Substitutions in a nanobody against human L1

The target is a fibronectin type-III domain of human neural cell adhesion molecule L1. Its site centres on strands from the two ends of the domain's sequence, together with nearby loops.

Target sequence: AIPELEGIEILNSSAVLVKWRPVDLAQVKGHLRGYNVTYWREGSQRKHSKRHIHKDHVVVPANTTSVILSGLRPYSSYHLEVQAFNGRGSGPASEFTFSTPEG

Starting nanobody (VHH) sequence: QVQLVETGGGSVQAGDSLTLSCAASERISSLKYIGWYRQVPGKEREPVAALEISTGDTNYADSVEGRFTISRDNAKNTMYLRMSSLKPEDTAVYYCAALRDVNPYVSRWYWGQGTQVTVSS

Folding the sequences together gives this model.
């Protein structure tokens, strides 16, 4: 089950509020444990796929369907994934790109 | 919600040509980007070809430039990847992808289920 995004609100140049719909529990195999929110800054670096991209992660419990991501760089593009997880691992992700305004 | 369905995958010999199609549930002219990605098991998806809708600009991975061509047919709501001079290294699951603006700061990615392309030597 995919946690469908309700919205991404730009709070300021360094913070956003991410909201999603809870997954349908009938579609979750096993016990829903929570949600993984993964994000990283998209670079304009070409090639050199060996370069390790630092991804930031936030885990929230099953009864939580929003999170504020802070400490973001202004005027930057980010990739965002939201996934439900259980004891077996993470489900499919909602994937987004968002941009922060200038500071 | 954009639904994307790939067709045209299969097994071919090195040097052959193959064209993949991707039907979209929304007008392609209303999207920001359309593109093709591929994935070999155990590796991350990698970009193959992309088309920016507003400008018509195309971009290709170095490994496929000169051999692959992305195109679209707005009337059929379909994008294509024409692949020529195929190599065993092109073996992968190919995904069509679309990026749609949600607002000026946020865009959402949509993906098809993928179609297998296998190139034998």
């Amino acid at each position: 089950a995919i946690p469908e995004l309700e919205g991404i609100e730009i709070l300021n140049s360094s913070a956003v509020l991410v909201k999603w719909r809870p997954v349908d529990l009938a579609q979750v195999k096993g016990h829903l444990r929570g949600y993984n929110v993964t994000y990283w800054r998209e670079g304009s670096q070409r090639k050199h796929s060996k370069r390790h991209i630092h991804k930031d992660h936030v885990v929230v419990p099953a009864n939580t369907t929003s999170v504020i991501l802070s400490g973001l760089r202004p005027y930057s593009s980010y990739h965002l994934e939201v996934q439900a997880f259980n004891g077996r691992g993470s489900g499919p992700a909602s994937e987004f790109t968002f941009s922060t305004p200038e500071g | 919600q954009v639904q994307l369905v790939e067709t045209g995958g299969g097994s071919v010999q090195a040097g052959d040509s193959l064209t993949l199609s991707c039907a979209a549930s929304e007008r392609i002219s209303s999207l920001k980007y359309i593109g093709w990605y591929r994935q070999v098991p155990g590796k991350e998806r990698e970009p193959v070809a992309a088309l920016e809708i507003s400008t018509g600009d195309t971009n290709y991975a170095d490994s496929v430039e000169g051999r692959f061509t992305i195109s679209r047919d707005n009337a059929k709501n379909t994008m294509y990847l024409r692949m020529s001079s195929l190599k065993p290294e092109d073996t992968a699951v190919y995904y069509c992808a679309a990026l749609r603006d949600v607002n000026p700061y946020v865009s959402r990615w949509y993906w098809g289920q993928g179609t297998q392309v296998t190139v034998s030597s």

All structures and binding changes described here are computed predictions, not experimental observations. Residues are numbered sequentially along each chain, without an antibody numbering scheme.

At the start, binder residues 105 to 109 in CDR3 run along a target strand, making backbone hydrogen bonds with its E95, T97 and S99. From the binder's framework, R45 forms a salt bridge with target E95, and W111 rests against the same residue. Each design is made from the best one so far, called the baseline, and compared with it.

Binder W109 lies against target E95 and F96, shares a backbone hydrogen bond with E95 and also hydrogen-bonds to T97. Is the W109H design expected to bind worse than the baseline?

Prediction: Yes, worse. No reliable binding arrangement emerges. Histidine's smaller, more polar ring may be unable to cover the surface that tryptophan does.

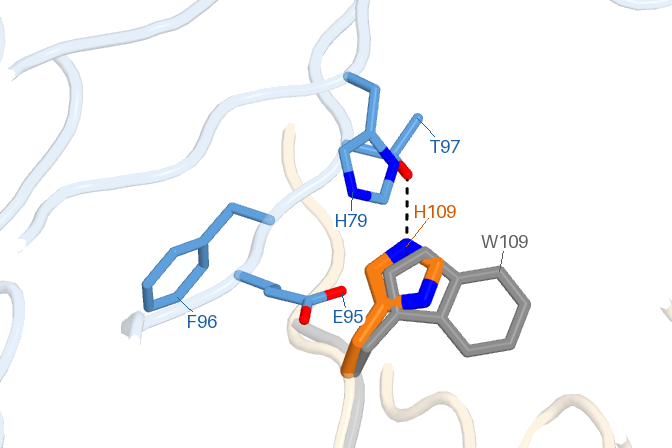
W109H beside target H79, E95, F96 and T97, with the old side chain gray, the new one orange and target residues blue. The close-ups each come from a single predicted structure, whose polar contacts are dashed; only those that persist from model to model count as bonds in the text.

Suppose W109L replaces the same tryptophan, which meets target E95, F96 and T97. What happens to binding?

Prediction: It probably weakens. The binder's placement is again uncertain. Leucine is hydrophobic but has neither a broad ring nor a side-chain hydrogen-bond donor, so hydrophobicity alone seems insufficient here.

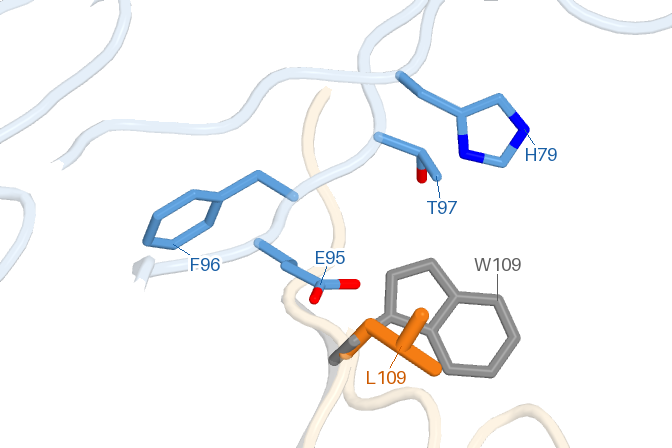
W109L with target H79, E95, F96 and T97.

Binder Y105 touches target I10, S99 and P101, and its backbone bonds to that of S99. Does Y105L sacrifice modelled binding strength?

Prediction: Yes, strength is sacrificed. The complex cannot be modelled with confidence. Leucine's shape may suit this patch poorly, though there are no dependable contacts to confirm it.

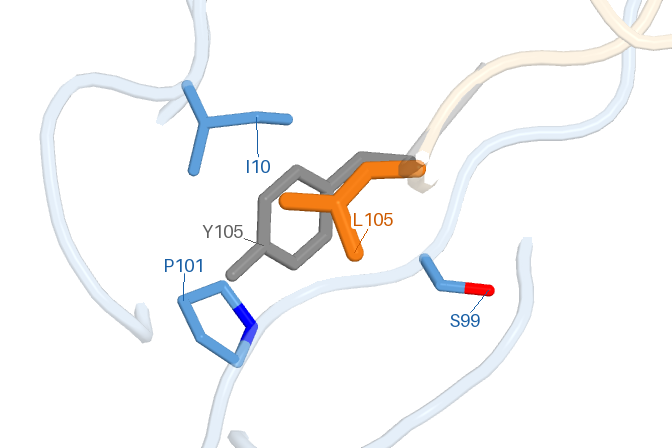
Y105L with target I10, S99 and P101.

Binder Y105 meets target I10, S99 and P101, while its neighbour V106 touches target I8. Should Y105F with V106R be considered a gain-of-binding design?

Prediction: No, it loses binding. No convincing complex is found. The pair removes a hydroxyl and puts a charge near a hydrophobic target residue, and either change could be responsible.

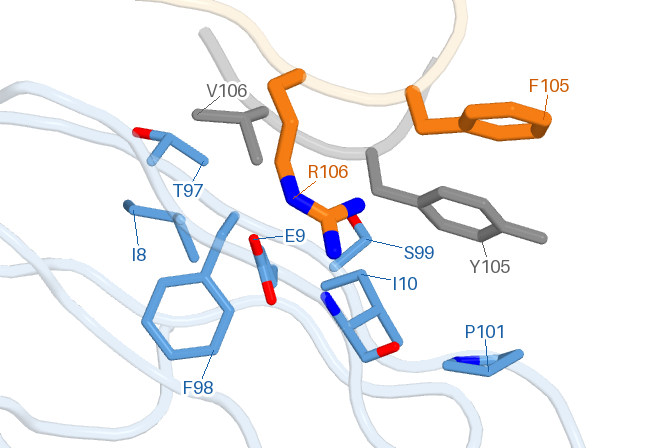
Y105F and V106R, overlaid on the baseline's pose, near target I8, I10, S99 and P101.

Binder V106 rests against target I8. What verdict would you give V106Y for binding the target?

Prediction: Favourable; binding goes up, and this design becomes the baseline. Y106 reaches target L5, G7, I8, F96 and F98, so the larger ring appears to fill a hydrophobic patch spanning both strands. The binder also shifts, and its framework E44 gains a salt bridge with target K55, which may contribute.

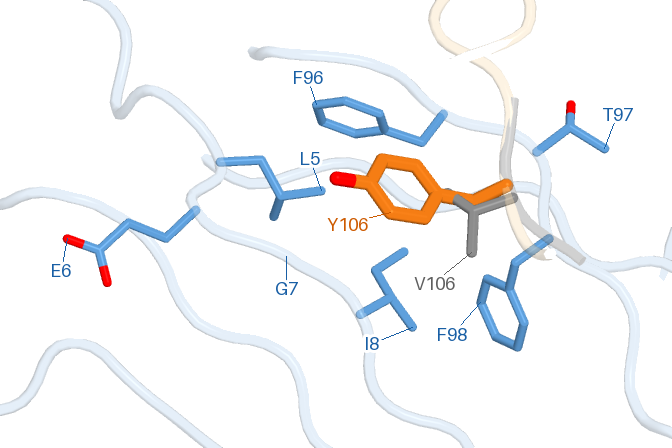
V106Y among target L5, G7, I8, F96 and F98.

Binder Y105 now touches target I10 and keeps its backbone bond to S99. Binder R108 forms a salt bridge with target E4 and leans on F96. Is a design combining Y105V and R108Y expected to bind worse than the baseline?

Prediction: Yes, far worse. The binder has no well-defined placement. Tyrosine cannot supply arginine's positive charge, a plausible cost, but this design alone cannot separate the two substitutions.

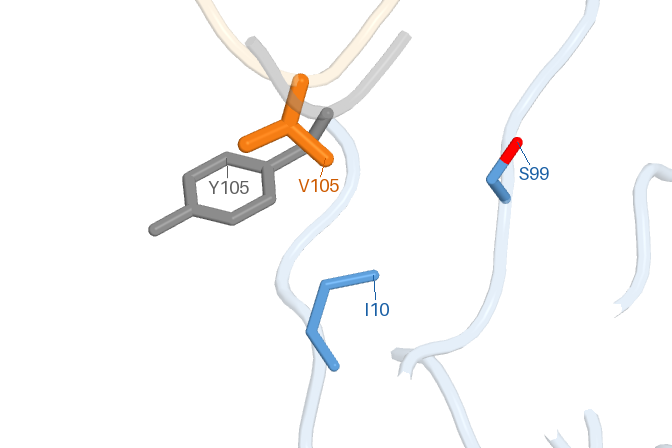
Y105V from the paired design, overlaid on the baseline's pose, near target I10 and S99.

Suppose Y105F alone removes the hydroxyl from the binder tyrosine that contacts target I10 and S99. How does binding respond?

Prediction: It probably weakens sharply. No trustworthy complex results. The baseline's hydrogen bond to target S99 uses the backbone, not the hydroxyl, so the contacts do not explain this loss.

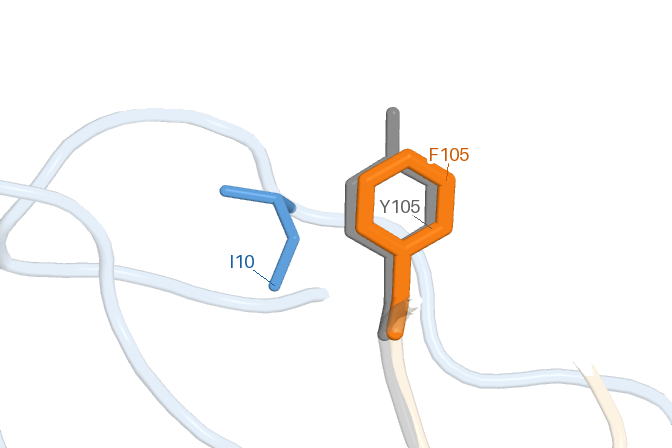
Y105F beside target I10.

Y105V on its own puts a short, branched side chain in place of that tyrosine by target I10 and S99. Does it sacrifice modelled binding strength?

Prediction: No, strength improves, and V105 joins the baseline. Valine nestles against target I8 and I10, whose aliphatic surface may suit its compact shape. This points to R108Y, alone or in combination, as the liability in the earlier pair.

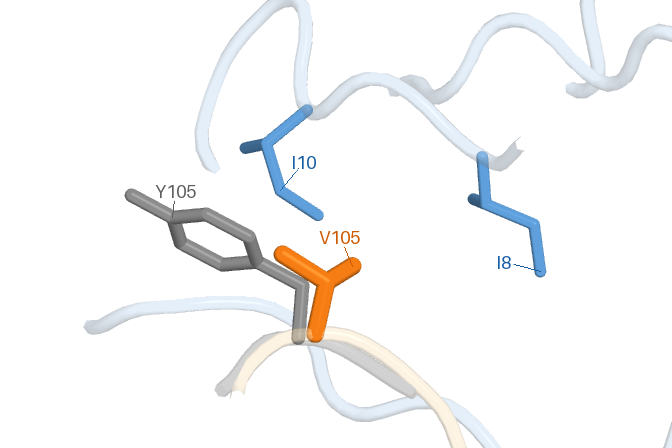
Y105V with target I8 and I10.

Binder V105 sits against target I8 and I10. Should V105L, which adds one carbon, count as a gain-of-binding substitution?

Prediction: No, it loses a great deal of binding. Leucine only grazes target I8, I10, F98 and S99, and binder N59 loses its contact with target R46. Leucine branches farther from the backbone than valine, which may prevent a close fit.

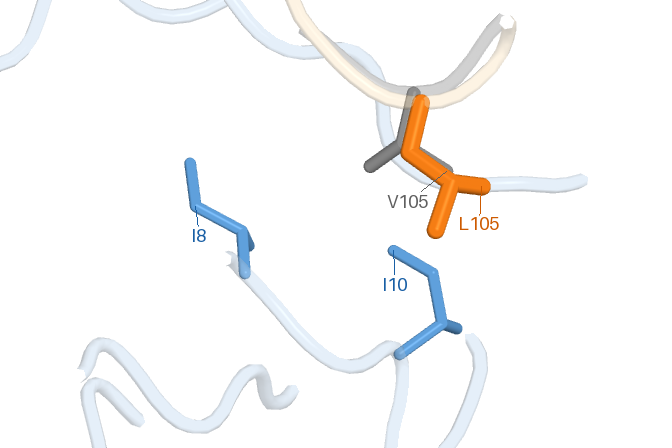
V105L with target I8 and I10.

Binder R108 pairs its charge with target E4 and lies against F96. What is your verdict on R108P?

Prediction: Unfavourable; binding goes down steeply. The model finds no dependable placement. Proline cannot form the salt bridge, and its ring may also distort the stretch of backbone that follows the target strand.

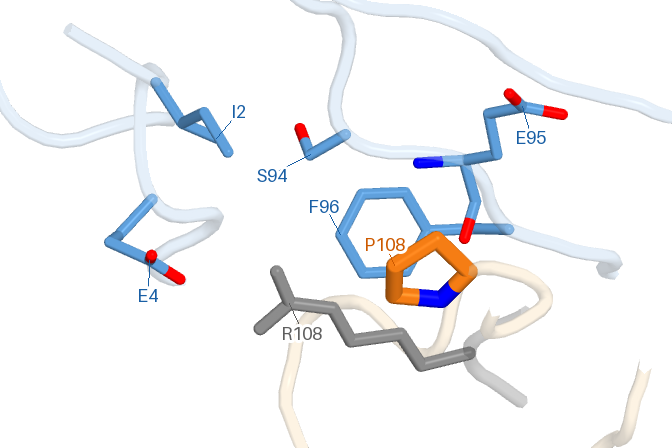
R108P, overlaid on the baseline's pose, near target I2, E4, S94, E95 and F96.

The backbone of binder S107 hydrogen-bonds to that of target T97. Is the S107D design expected to bind worse than the baseline?

Prediction: Yes, much worse. The arrangement of the complex becomes uncertain. Aspartate is larger and charged, and may be hard to accommodate where the two backbones come together.

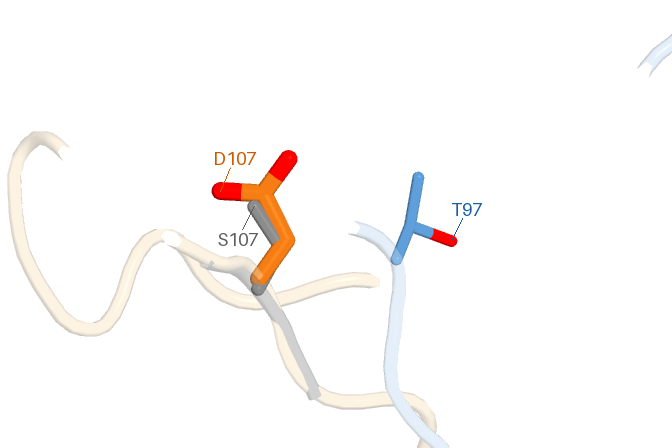
S107D beside target T97.

In the binder's CDR1, Y33 touches target Q45, while I34 has no lasting contact with the target. Suppose Y33R and I34V are introduced together. What happens to binding?

Prediction: It likely improves, and both substitutions enter the baseline. R33 forms a salt bridge with target E42, while V34 still makes no consistent contact. The new charge pair is a plausible reason, but V34 could help by adjusting the loop, and neither is tested alone.

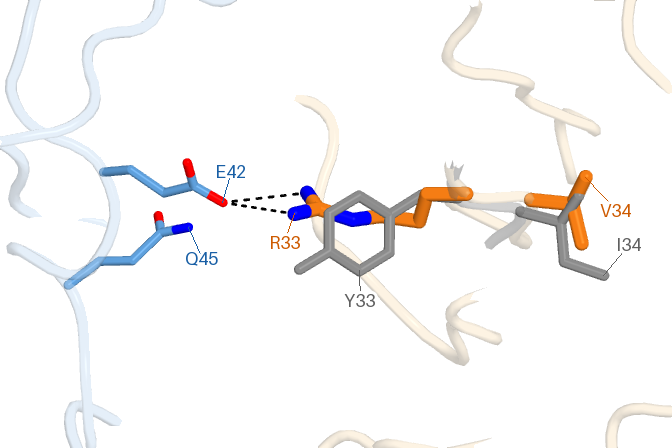
Y33R and I34V with target E42 and Q45.

Binder W109 now covers target H79 as well as E95 and F96, and retains its hydrogen bonds to E95 and T97. Does W109N give up modelled binding strength?

Prediction: Yes, a great deal. No reliable complex emerges. Asparagine can make hydrogen bonds, but is probably too small and polar to replace the packing of an indole ring.

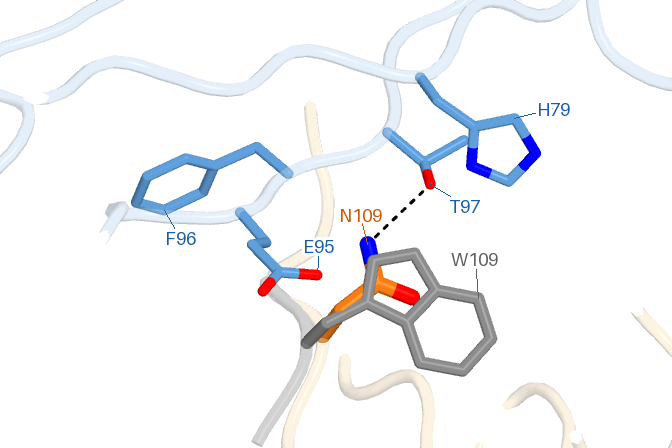
W109N with target H79, E95, F96 and T97.

Binder S107 meets target T97 through a backbone hydrogen bond. Should S107A be considered a gain-of-binding substitution?

Prediction: Yes, it gains binding, and A107 is carried forward. The backbone bond remains, so the contacts reveal no cause. Removing the hydroxyl may lower the cost of shielding this position from water.

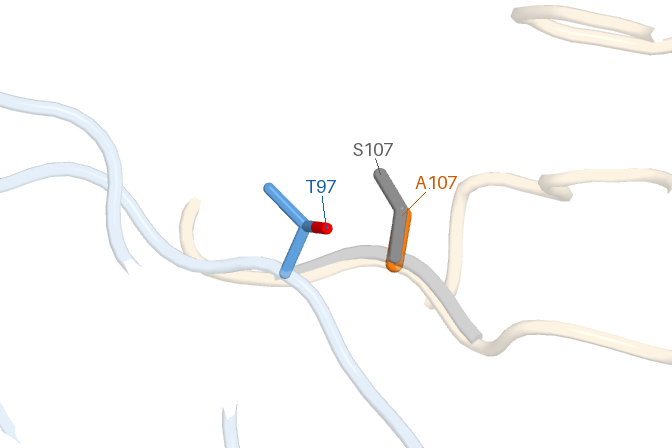
S107A beside target T97.

Binder A107 bonds to the backbone of target T97, and binder W109 engages target H79, E95, F96 and T97. What verdict would you give A107S together with W109Y?

Prediction: Unfavourable; binding falls a long way. Both backbone bonds survive, and Y109 lies against all of those target residues, but tryptophan's hydrogen bond to T97 is gone. That loss may matter, although the design also undoes the helpful S107A, so tyrosine cannot take all the blame.

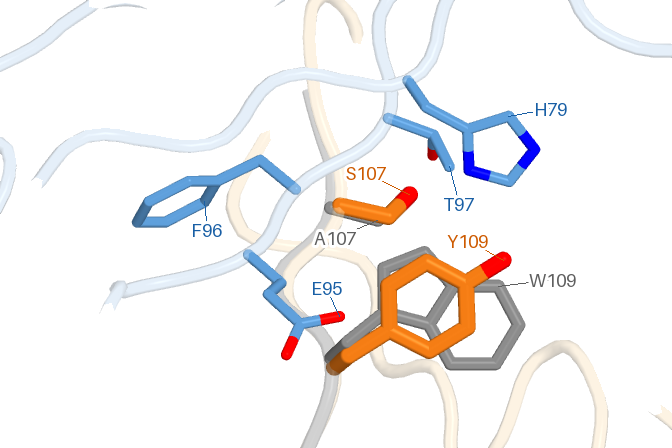
W109Y and A107S with target H79, E95, F96 and T97.

Binder Y106 spans target L5, G7, I8, F96 and F98. Is the Y106F design expected to bind worse than the baseline?

Prediction: Yes, worse. Phenylalanine touches the same residues, leaving the difference unexplained by contacts. The hydroxyl may help orient the ring or interact with water at the patch's edge.

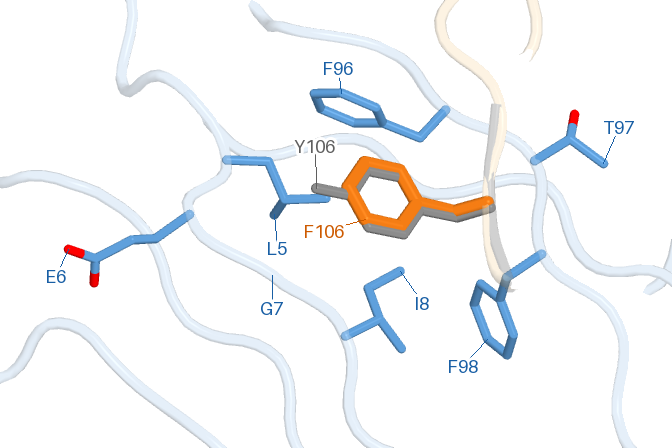
Y106F among target L5, G7, I8, F96 and F98.

Binder L99, in CDR3, rests on target T97. Suppose L99I is introduced. What becomes of binding?

Prediction: It probably weakens greatly. Isoleucine scarcely reaches T97, and the salt bridge between binder R33 and target E42 disappears. Moving the branch closer to the backbone may disturb both local packing and the position of CDR1.

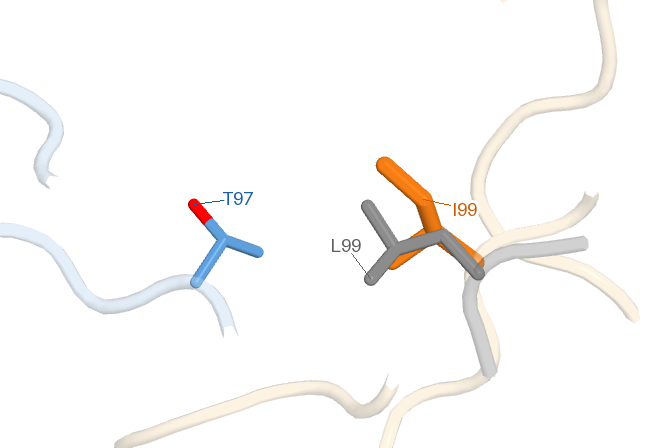
L99I beside target T97.

Binder A107 holds a backbone bond with target T97, while binder R108 pairs with target E4 and touches F96. Does A107N with R108V sacrifice modelled binding strength?

Prediction: Yes, and the loss is large. The binder cannot be placed with confidence. Added polar bulk at 107 and the missing charge at 108 could each contribute, but their effects are not separated.

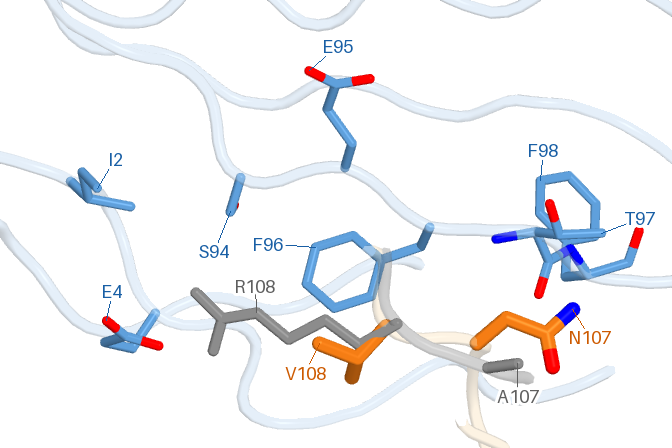
A107N and R108V, overlaid on the baseline's pose, near target E4, F96, T97 and their neighbours.

The best design overall carries Y33R, I34V, Y105V, V106Y and S107A. It is predicted to bind far better than the starting nanobody, and its interface is modelled with confidence.

Final sequence: QVQLVETGGGSVQAGDSLTLSCAASERISSLKRVGWYRQVPGKEREPVAALEISTGDTNYADSVEGRFTISRDNAKNTMYLRMSSLKPEDTAVYYCAALRDVNPVYARWYWGQGTQVTVSS

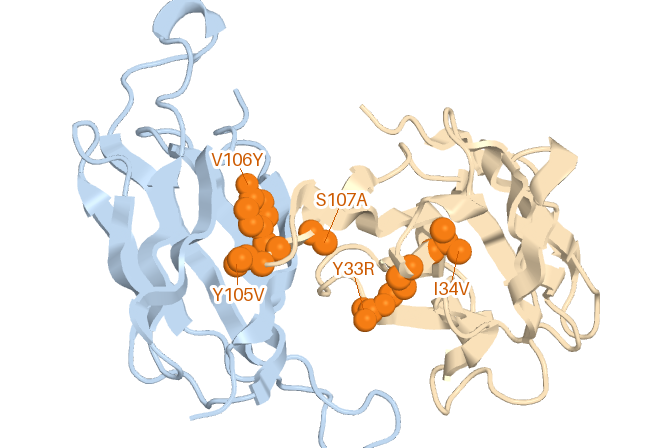
The final complex, with the target pale blue, the binder pale orange and side chains that differ from the start as orange spheres.

The predictions favour a binder whose CDR3 follows the target strand, with backbone hydrogen bonds from binder 107 and 109 to target T97 and E95. Along that stretch they prefer compact valine at 105 against target I8 and I10, tyrosine at 106 across the hydrophobic patch between the strands, and small, nonpolar alanine at 107. Arginine at 108 meets target E4, and tryptophan at 109 combines broad packing with a hydrogen bond to target T97.

Around this core, the favoured design keeps binder L99 on target T97 and binder W111 on target E95. Binder R33, introduced together with V34, pairs with target E42, while binder E44 and R45 pair with target K55 and E95, respectively.

The predictions argue against aspartate at binder position 107, and every design that replaces R108 or W109 fares worse. They also disfavour leucine or phenylalanine at 105, phenylalanine at 106 and isoleucine at 99. At this site, even a chemically similar side chain can cost much of the predicted binding.